The target is a molybdenum ABC transporter ATP-binding protein from Hyphomicrobiales, or possibly one domain of it. The site is a largely hydrophobic surface bordered by charged side chains, where a 74-residue minibinder rests mainly through its first and fifth helices.

Target sequence: MAIDIPVLAAIRAAGKTPVDATLAEAAAVLRSWGVNVRGIVQEEVDGVDGAKPTTQLRDVSDGSLMQISQDLGPNARGCRLDPGALAEATRRLETIVEGGADLLILNRFGRSESEGTGLRPIIENAILSGIPVLIAVRDEYIPAWDMFHEGMATWLPAETNAVLDWYRTTVAKPYTEAPAA

Starting binder: SNKNTLQYKILLKIKKFYEENKDKDEVIEELGKGVGMTKKQKEKLAKKLKKEPEELGKDEEFREFIKAIVKSIN

Computed backbone of the complex, before any changes:
């Protein structure tokens, strides 16, 4: 008998902690082991000659990139997220969840998610479909994260080896009963 | 208990799994093995899983059982 109990973990994006690098490295290692890891990680690409950094999402399975910061020109004083690119990333994640995965990695639980939108339905659908989820949570949204899952998630240290150990001991469990004859 | 939280959705999924499984006792044993439940606690869990969803979402003892079970697995 295989009981499909949810597996949800978060790493804390506190201060200057390199959570994006941790997620990307863990994904790469797990994929090198043959694990079907899907999802997205965040990357900031430094600006040229003092321009502000831009934000990209990287698909962990094929390395494809989506620019999610708007190009406001060389003299712009702000950087704004591109709503169309974000909507496209969400549609891609919905397709990924429908197709299944051994682990879904998501870049952030933040303001949109705290307000009930953004990646929140993706997290819910993945977990309810039996797909383990790993996500980063920014400090200011930890209270909203706790209210969202109400004890259904665990914290991991923001370290690659902690993610890998969690995968081996928690996610990769073979099963809780013998196969049917 | 808020019907929009992940916890509420997970408890309904566990309830549905229990209801659809032929071997109710085996489900209770598997849910409880990581938590160290007594026989009385297992019997109580089985009774709670038969409650209606709205009543179950308000049952603090059941919510604590589900949290403990999820922690034992995570």

Every structure and binding effect here comes from computation, not experiment. Each variant changes the binder and is compared with the incumbent, the best design so far.

Problem: Binder L6, in helix 1, nestles among target E124, I127, F148 and H149, while F17, farther along, covers the target's first three residues. What is the expected binding outcome of L6F/F17L?

Solution: Probably greatly diminished binding. No reliable bound arrangement emerges, so there are no new contacts to read. A ring may crowd the space around position 6, but the two changes cannot be separated.

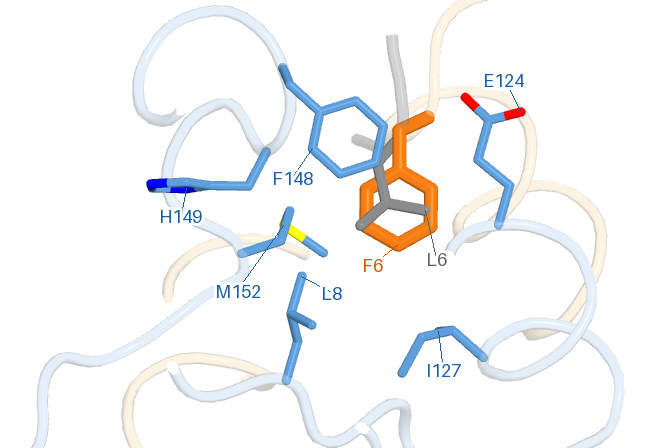
L6F beside target E124, I127, F148 and H149, with the old side chain gray, the new one orange and target residues blue. The close-ups each come from a single predicted structure, whose polar contacts are dashed; the text goes by what most predictions agree on, which may be fewer bonds.

Problem: Binder I66, in helix 5, lies against target M152. How does predicted binding shift, if at all, with I66L?

Solution: It shifts upward, and I66L becomes the incumbent. L66 only grazes M152, so contacts don't explain the gain. Leucine generally suits a helix better than isoleucine does, which may help.

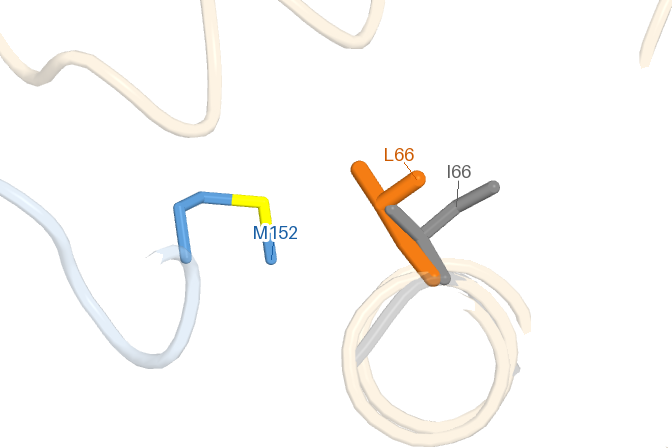
I66L with target M152.

Problem: Near the end of helix 5, binder I73 touches target I5. How does I73R change predicted affinity?

Solution: It probably leaves it unchanged, and the incumbent stays. R73 still meets I5, and binder N74 picks up hydrogen bonds with the backbone of target L8 and with T170. Arginine's long hydrocarbon stem plausibly stands in for isoleucine.

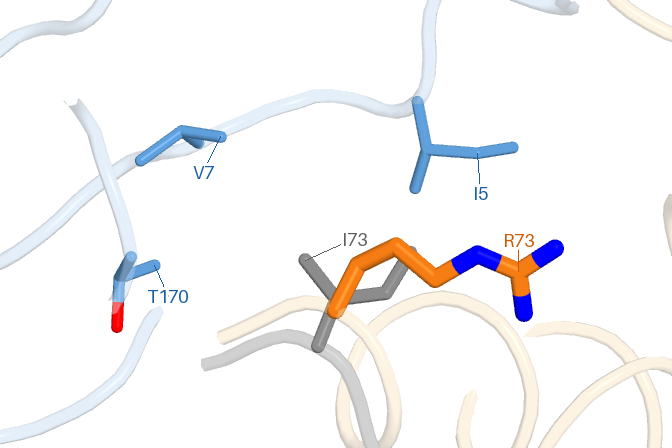
I73R with target I5, V7 and T170.

Problem: Binder L6 sits by target I127 and F148, and binder I73 by target I5. Would L6Y/I73V be expected to bind less well than the incumbent?

Solution: Yes, much weaker binding is predicted. Y6 hydrogen-bonds to the backbone of target P6 and reaches L8 and M152, while V73 touches I5 and V7. But binder Q7 loses its hydrogen bond to target E150, and binder I10 leaves M152. The bulky tyrosine may displace its neighbors, though the valine could also contribute.

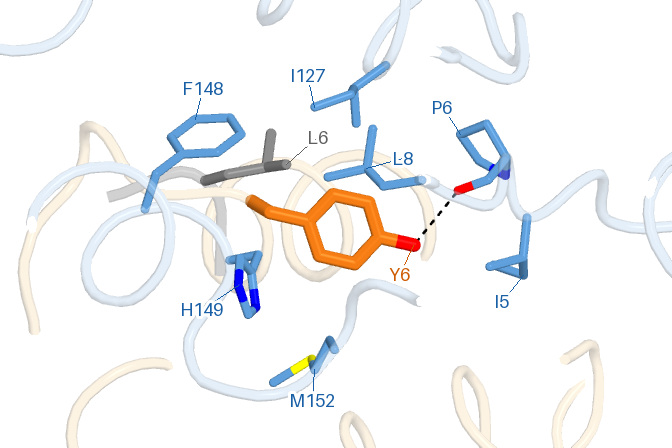
L6Y with target P6, L8, I127, F148, H149 and M152.

Problem: Binder R63, in helix 5, forms a salt bridge with target E150. Is predicted binding gained or reduced with R63N?

Solution: Reduced. N63 makes no lasting contact with the target. Asparagine is short and neutral, so the likely cost is the lost charge pair.

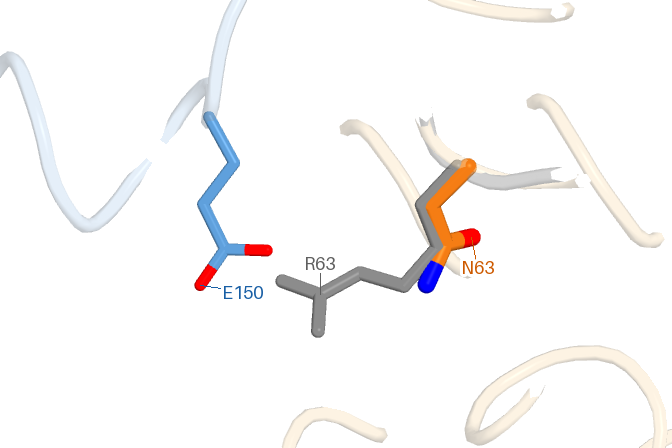
R63N with target E150.

Problem: Binder T5, in the loop before helix 1, touches and hydrogen-bonds to target E150. Suppose T5F were present. Would the binder be predicted to become poorer?

Solution: No, about as good as before, and the change is not kept. F5 spreads across target R120, M147, F148 and E150, but the threonine's hydrogen bond goes, as does the one from binder N4 to target R120. Added packing may simply offset the polar losses.

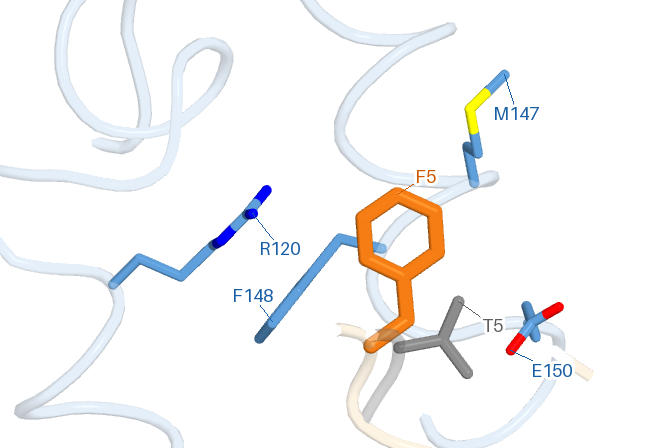
T5F with target R120, M147, F148 and E150.

Problem: Binder N4 hydrogen-bonds through its backbone to target R120, and binder L6 fills the space beside target I127 and F148. What outcome is expected from N4Q/L6N?

Solution: Probably sharply diminished binding, with no trustworthy model of the complex. Glutamine retains the backbone that N4 used, so suspicion falls on placing polar asparagine in a greasy spot, although neither change is tried alone.

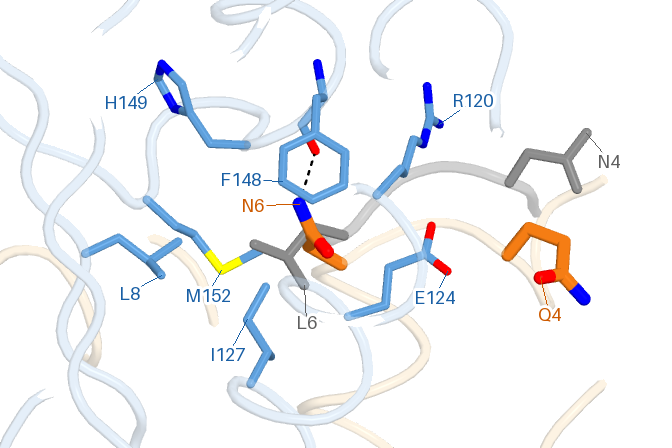
N4Q/L6N with target R120, E124, I127, F148 and H149.

Problem: Binder K9, in helix 1, lies along target E124 and L128 and forms a salt bridge with E124. Which way, if any, does K9Y shift predicted binding?

Solution: Steeply downward. Y9 touches both residues but cannot supply the salt bridge, and binder L6 also loses touch with E124. Lysine seems to suit this spot by offering a nonpolar stem for the leucine and a positive tip for the glutamate.

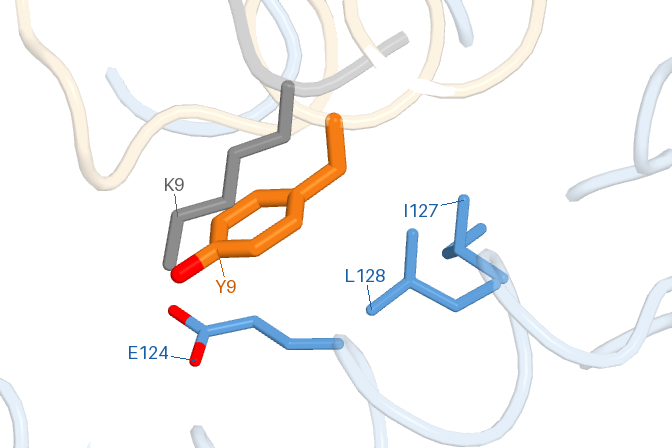
K9Y with target E124, I127 and L128.

Problem: In the incumbent, binder F17 rests on target M1 and I3, and binder I73 on target I5. What does F17Q/I73R do to predicted affinity?

Solution: It probably raises it, and both changes are carried forward. Q17 keeps I3 and hydrogen-bonds to the backbone of target D4. R73 touches target I5 and V7 and hydrogen-bonds to the backbone of T170. Since I73R alone made little difference, the gain presumably needs Q17, either by itself or together with the arginine.

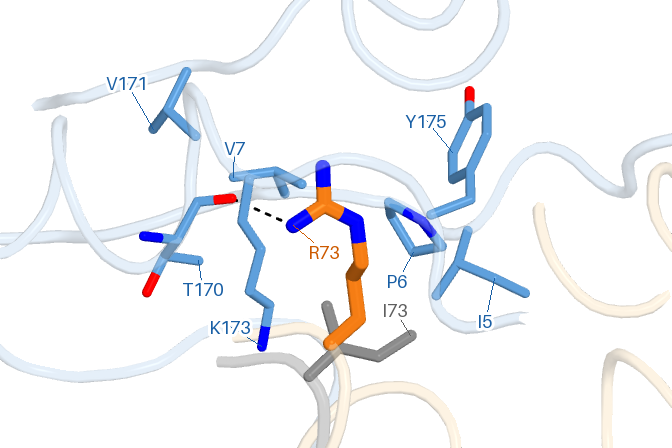
I73R with target I5, V7 and T170.

Problem: Binder K67, in helix 5, covers target G151 and M152. The binder's last residue, N74, touches target T154 and makes hydrogen bonds with P6, L8 and T170. Is weaker binding expected from K67L/N74P?

Solution: Yes, far weaker binding is predicted. L67 retains only G151, P74 merely brushes target T169 and T170, and binder R73 loses its bond to T170. Proline has neither a side-chain amide nor a backbone NH, which could explain the lost hydrogen bonds, but the leucine may share responsibility.

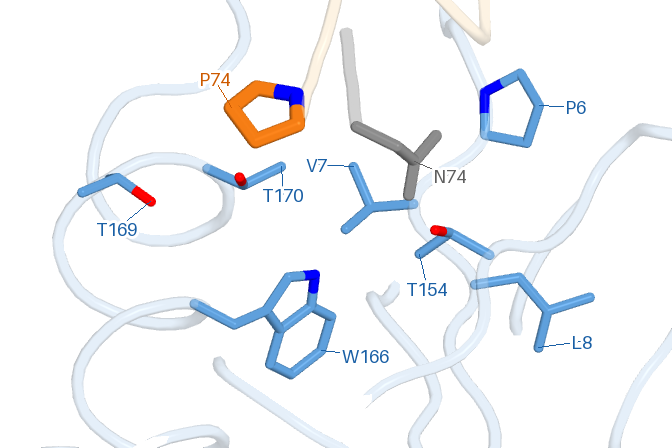
N74P with target P6, L8, T154, T169 and T170.

Problem: Binder E30, in helix 2, makes only glancing contact with target M1, A2, I3 and Y175. Does E30T bring a predicted gain or a reduction?

Solution: Neither, so the incumbent stands. T30 just skims target T176. With so little contact before or after, there is probably little at stake.

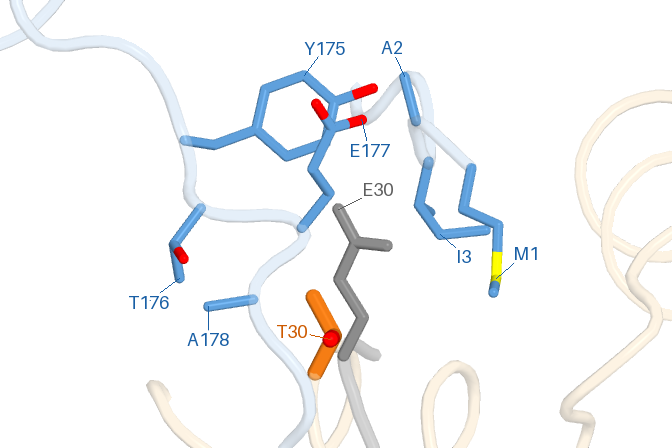
E30T with target M1, A2, I3, Y175 and T176.

Problem: Binder N2, in the opening loop, grazes target E150. In helix 1, binder I14 and Q17 both touch target I3, and Q17 bonds to the backbone of D4. Suppose N2Y/I14M/Q17L were present. Would predicted binding be poorer?

Solution: No, better, and all three changes join the incumbent. Y2 has no stable partner, M14 lightly touches target I5 and P6, and L17 keeps I3 without the D4 bond. Elsewhere, binder K33 gains packing and a hydrogen bond with target Y175, while binder T5 loses its bond to target E150 and binder K13 its salt bridge to target D4.

These contacts don't clearly explain the gain, and no one change can claim it. Leucine is evidently acceptable at 17 here, which hints that L6F was the trouble in L6F/F17L.

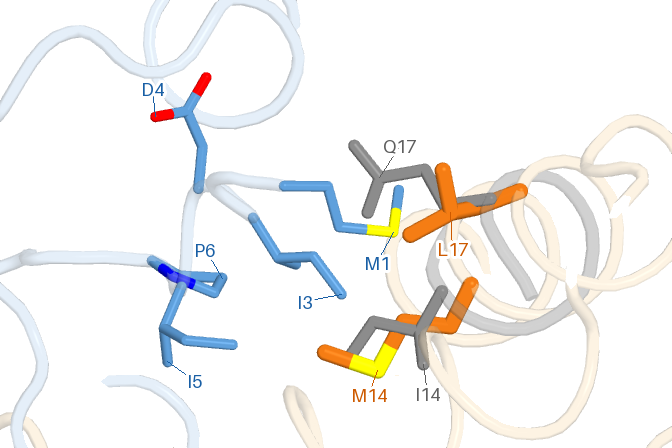
I14M/Q17L with target I3, D4, I5 and P6.

Problem: Binder K9 pairs with target E124, binder K67 covers target G151 and M152, and binder V70, also in helix 5, sits on target P6 and M152. What is the expected binding outcome of K9E/K67L/V70I?

Solution: Probably greatly diminished binding, and the binder finds no convincing placement. K9E would set a negative charge beside E124, a plausible cause given the K9Y result. However, K67L also appeared in an earlier variant that fared badly, and V70I is untested alone.

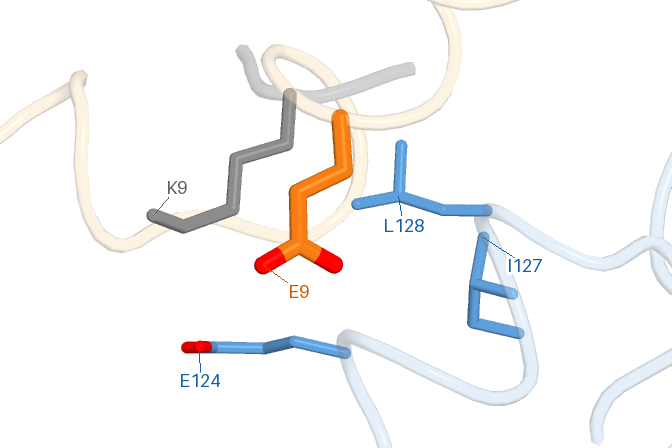
K9E with target E124, I127 and L128.

Problem: Along helix 5, binder L66 now contacts target M152, V70 contacts target P6 and M152, and S72 skims target Y175. How does predicted binding shift with L66V/V70F/S72Y?

Solution: It shifts far downward. V66 loses M152, F70 keeps the valine's partners, and Y72 lies against target Y175 and A178. Over in helix 1, binder Q7 lets go of target E150 and binder I10 of target P6. The larger ring at 70 may wedge the surfaces apart, but any of the three changes could contribute.

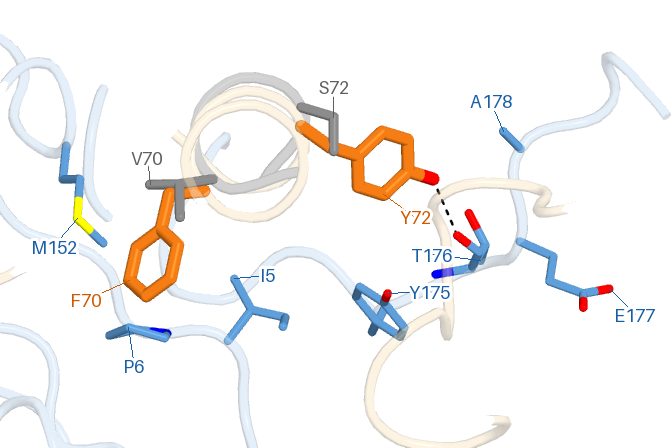
V70F/S72Y with target P6, M152, Y175 and A178.

Problem: Binder E26, in helix 2, touches target M1 and hydrogen-bonds to its backbone. How does E26D change predicted affinity?

Solution: It probably leaves it unchanged, and E26 stays. D26 keeps both interactions, and a few contacts lost elsewhere have no clear effect. The target's presumably mobile terminus seems to accommodate either acid.

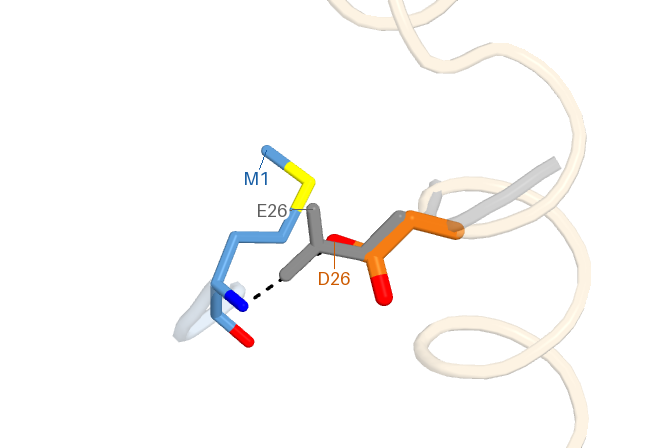
E26D with target M1.

Problem: Binder Q7, in helix 1, touches target E150 and M152 and hydrogen-bonds to the backbone of E150. Would Q7R be predicted to bind less well?

Solution: Yes, weaker binding is expected. R7 keeps both partners but trades the backbone bond for a salt bridge with E150. Binder L31 and K33 also lose hydrogen bonds to target Y175, and binder R73 one to target V171. With binder R63 already paired to E150, another positive charge may be worth less than glutamine's well-placed amide.

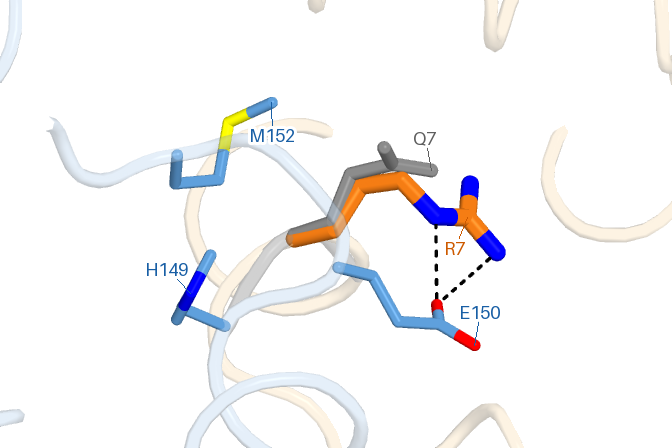
Q7R with target H149, E150 and M152.

Problem: Binder L6 sits among target E124, I127, F148 and H149. Binder K13, in helix 1, touches target L128 and bonds to its backbone, and binder E30 now rests on target M1 and I3. Is predicted binding gained or reduced with L6V/K13R/E30M?

Solution: Greatly reduced. V6 loses E124 and picks up target L8 and M152. R13 keeps L128 and adds target P6, S129 and G130, while M30 holds only I3. Binder T5 and Q7 both come off target E150. The shorter valine may reseat helix 1 unfavorably, though the other changes are not ruled out.

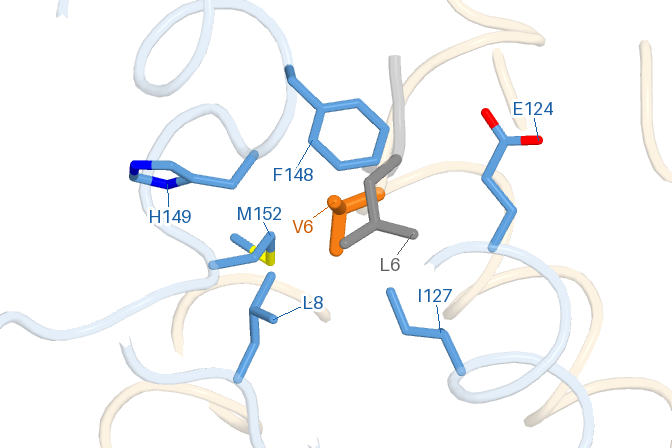
L6V with target L8, E124, I127, F148, H149 and M152.

Problem: Binder I10, in helix 1, spans target P6, I127 and M152. Binder N21, in a loop, touches target M1, and binder K33, in helix 2, runs along target Y175 to A178 with hydrogen bonds at both ends. Suppose I10L/N21W/K33N were present. Would the binder be predicted to become poorer?

Solution: Yes, poorer. L10 keeps only P6, W21 stays on M1, and N33 has no persistent contact. The salt bridge from binder K9 to target E124 also disappears. Both thinner central packing and release of the target's tail are plausible causes.

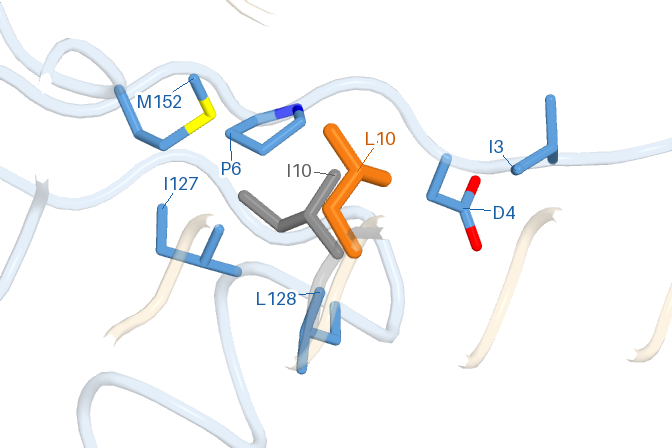
I10L with target P6, I127 and M152.

The best design overall carries N2Y/I14M/F17L/I66L/I73R relative to the start. It is predicted to bind far better, and its interface is modelled with confidence.

Final binder: SYKNTLQYKILLKMKKLYEENKDKDEVIEELGKGVGMTKKQKEKLAKKLKKEPEELGKDEEFREFLKAIVKSRN

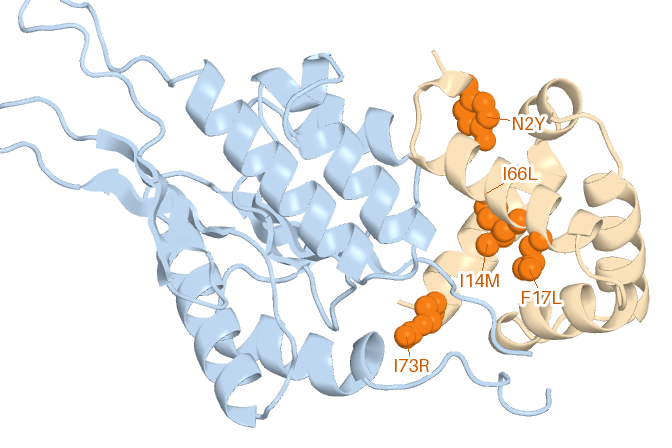
The whole final complex, with the target pale blue, the binder pale orange and side chains that differ from the start as orange spheres.

The predictions favor medium-sized aliphatic side chains at the center: binder L6 against target I127 and F148, I10 across target P6, I127 and M152, and V70 and L66 by target M152. Every variant that replaces L6, I10 or V70 fares worse, although always alongside other changes. Leucine's advantage over isoleucine at 66 is shown on its own.

Around that center, single changes support binder K9 for target E124, binder R63 for target E150, and the neutral amide of binder Q7 for the E150 backbone. More tentatively, the predictions favor keeping binder K67 over target G151 and M152, and binder K33, R73 and N74 as hydrogen-bond partners for the backbone near the target's two ends. Binder positions 5, 17, 26 and 30 appear more forgiving.

The changes to avoid, on these predictions, are removing the positive charge at binder 9 or 63 and putting arginine at 7, and probably also aromatic, polar or shorter residues at 6, a ring at 70 and proline at 74. New contacts alone are a poor guide, since several variants gain them and are still expected to bind less well.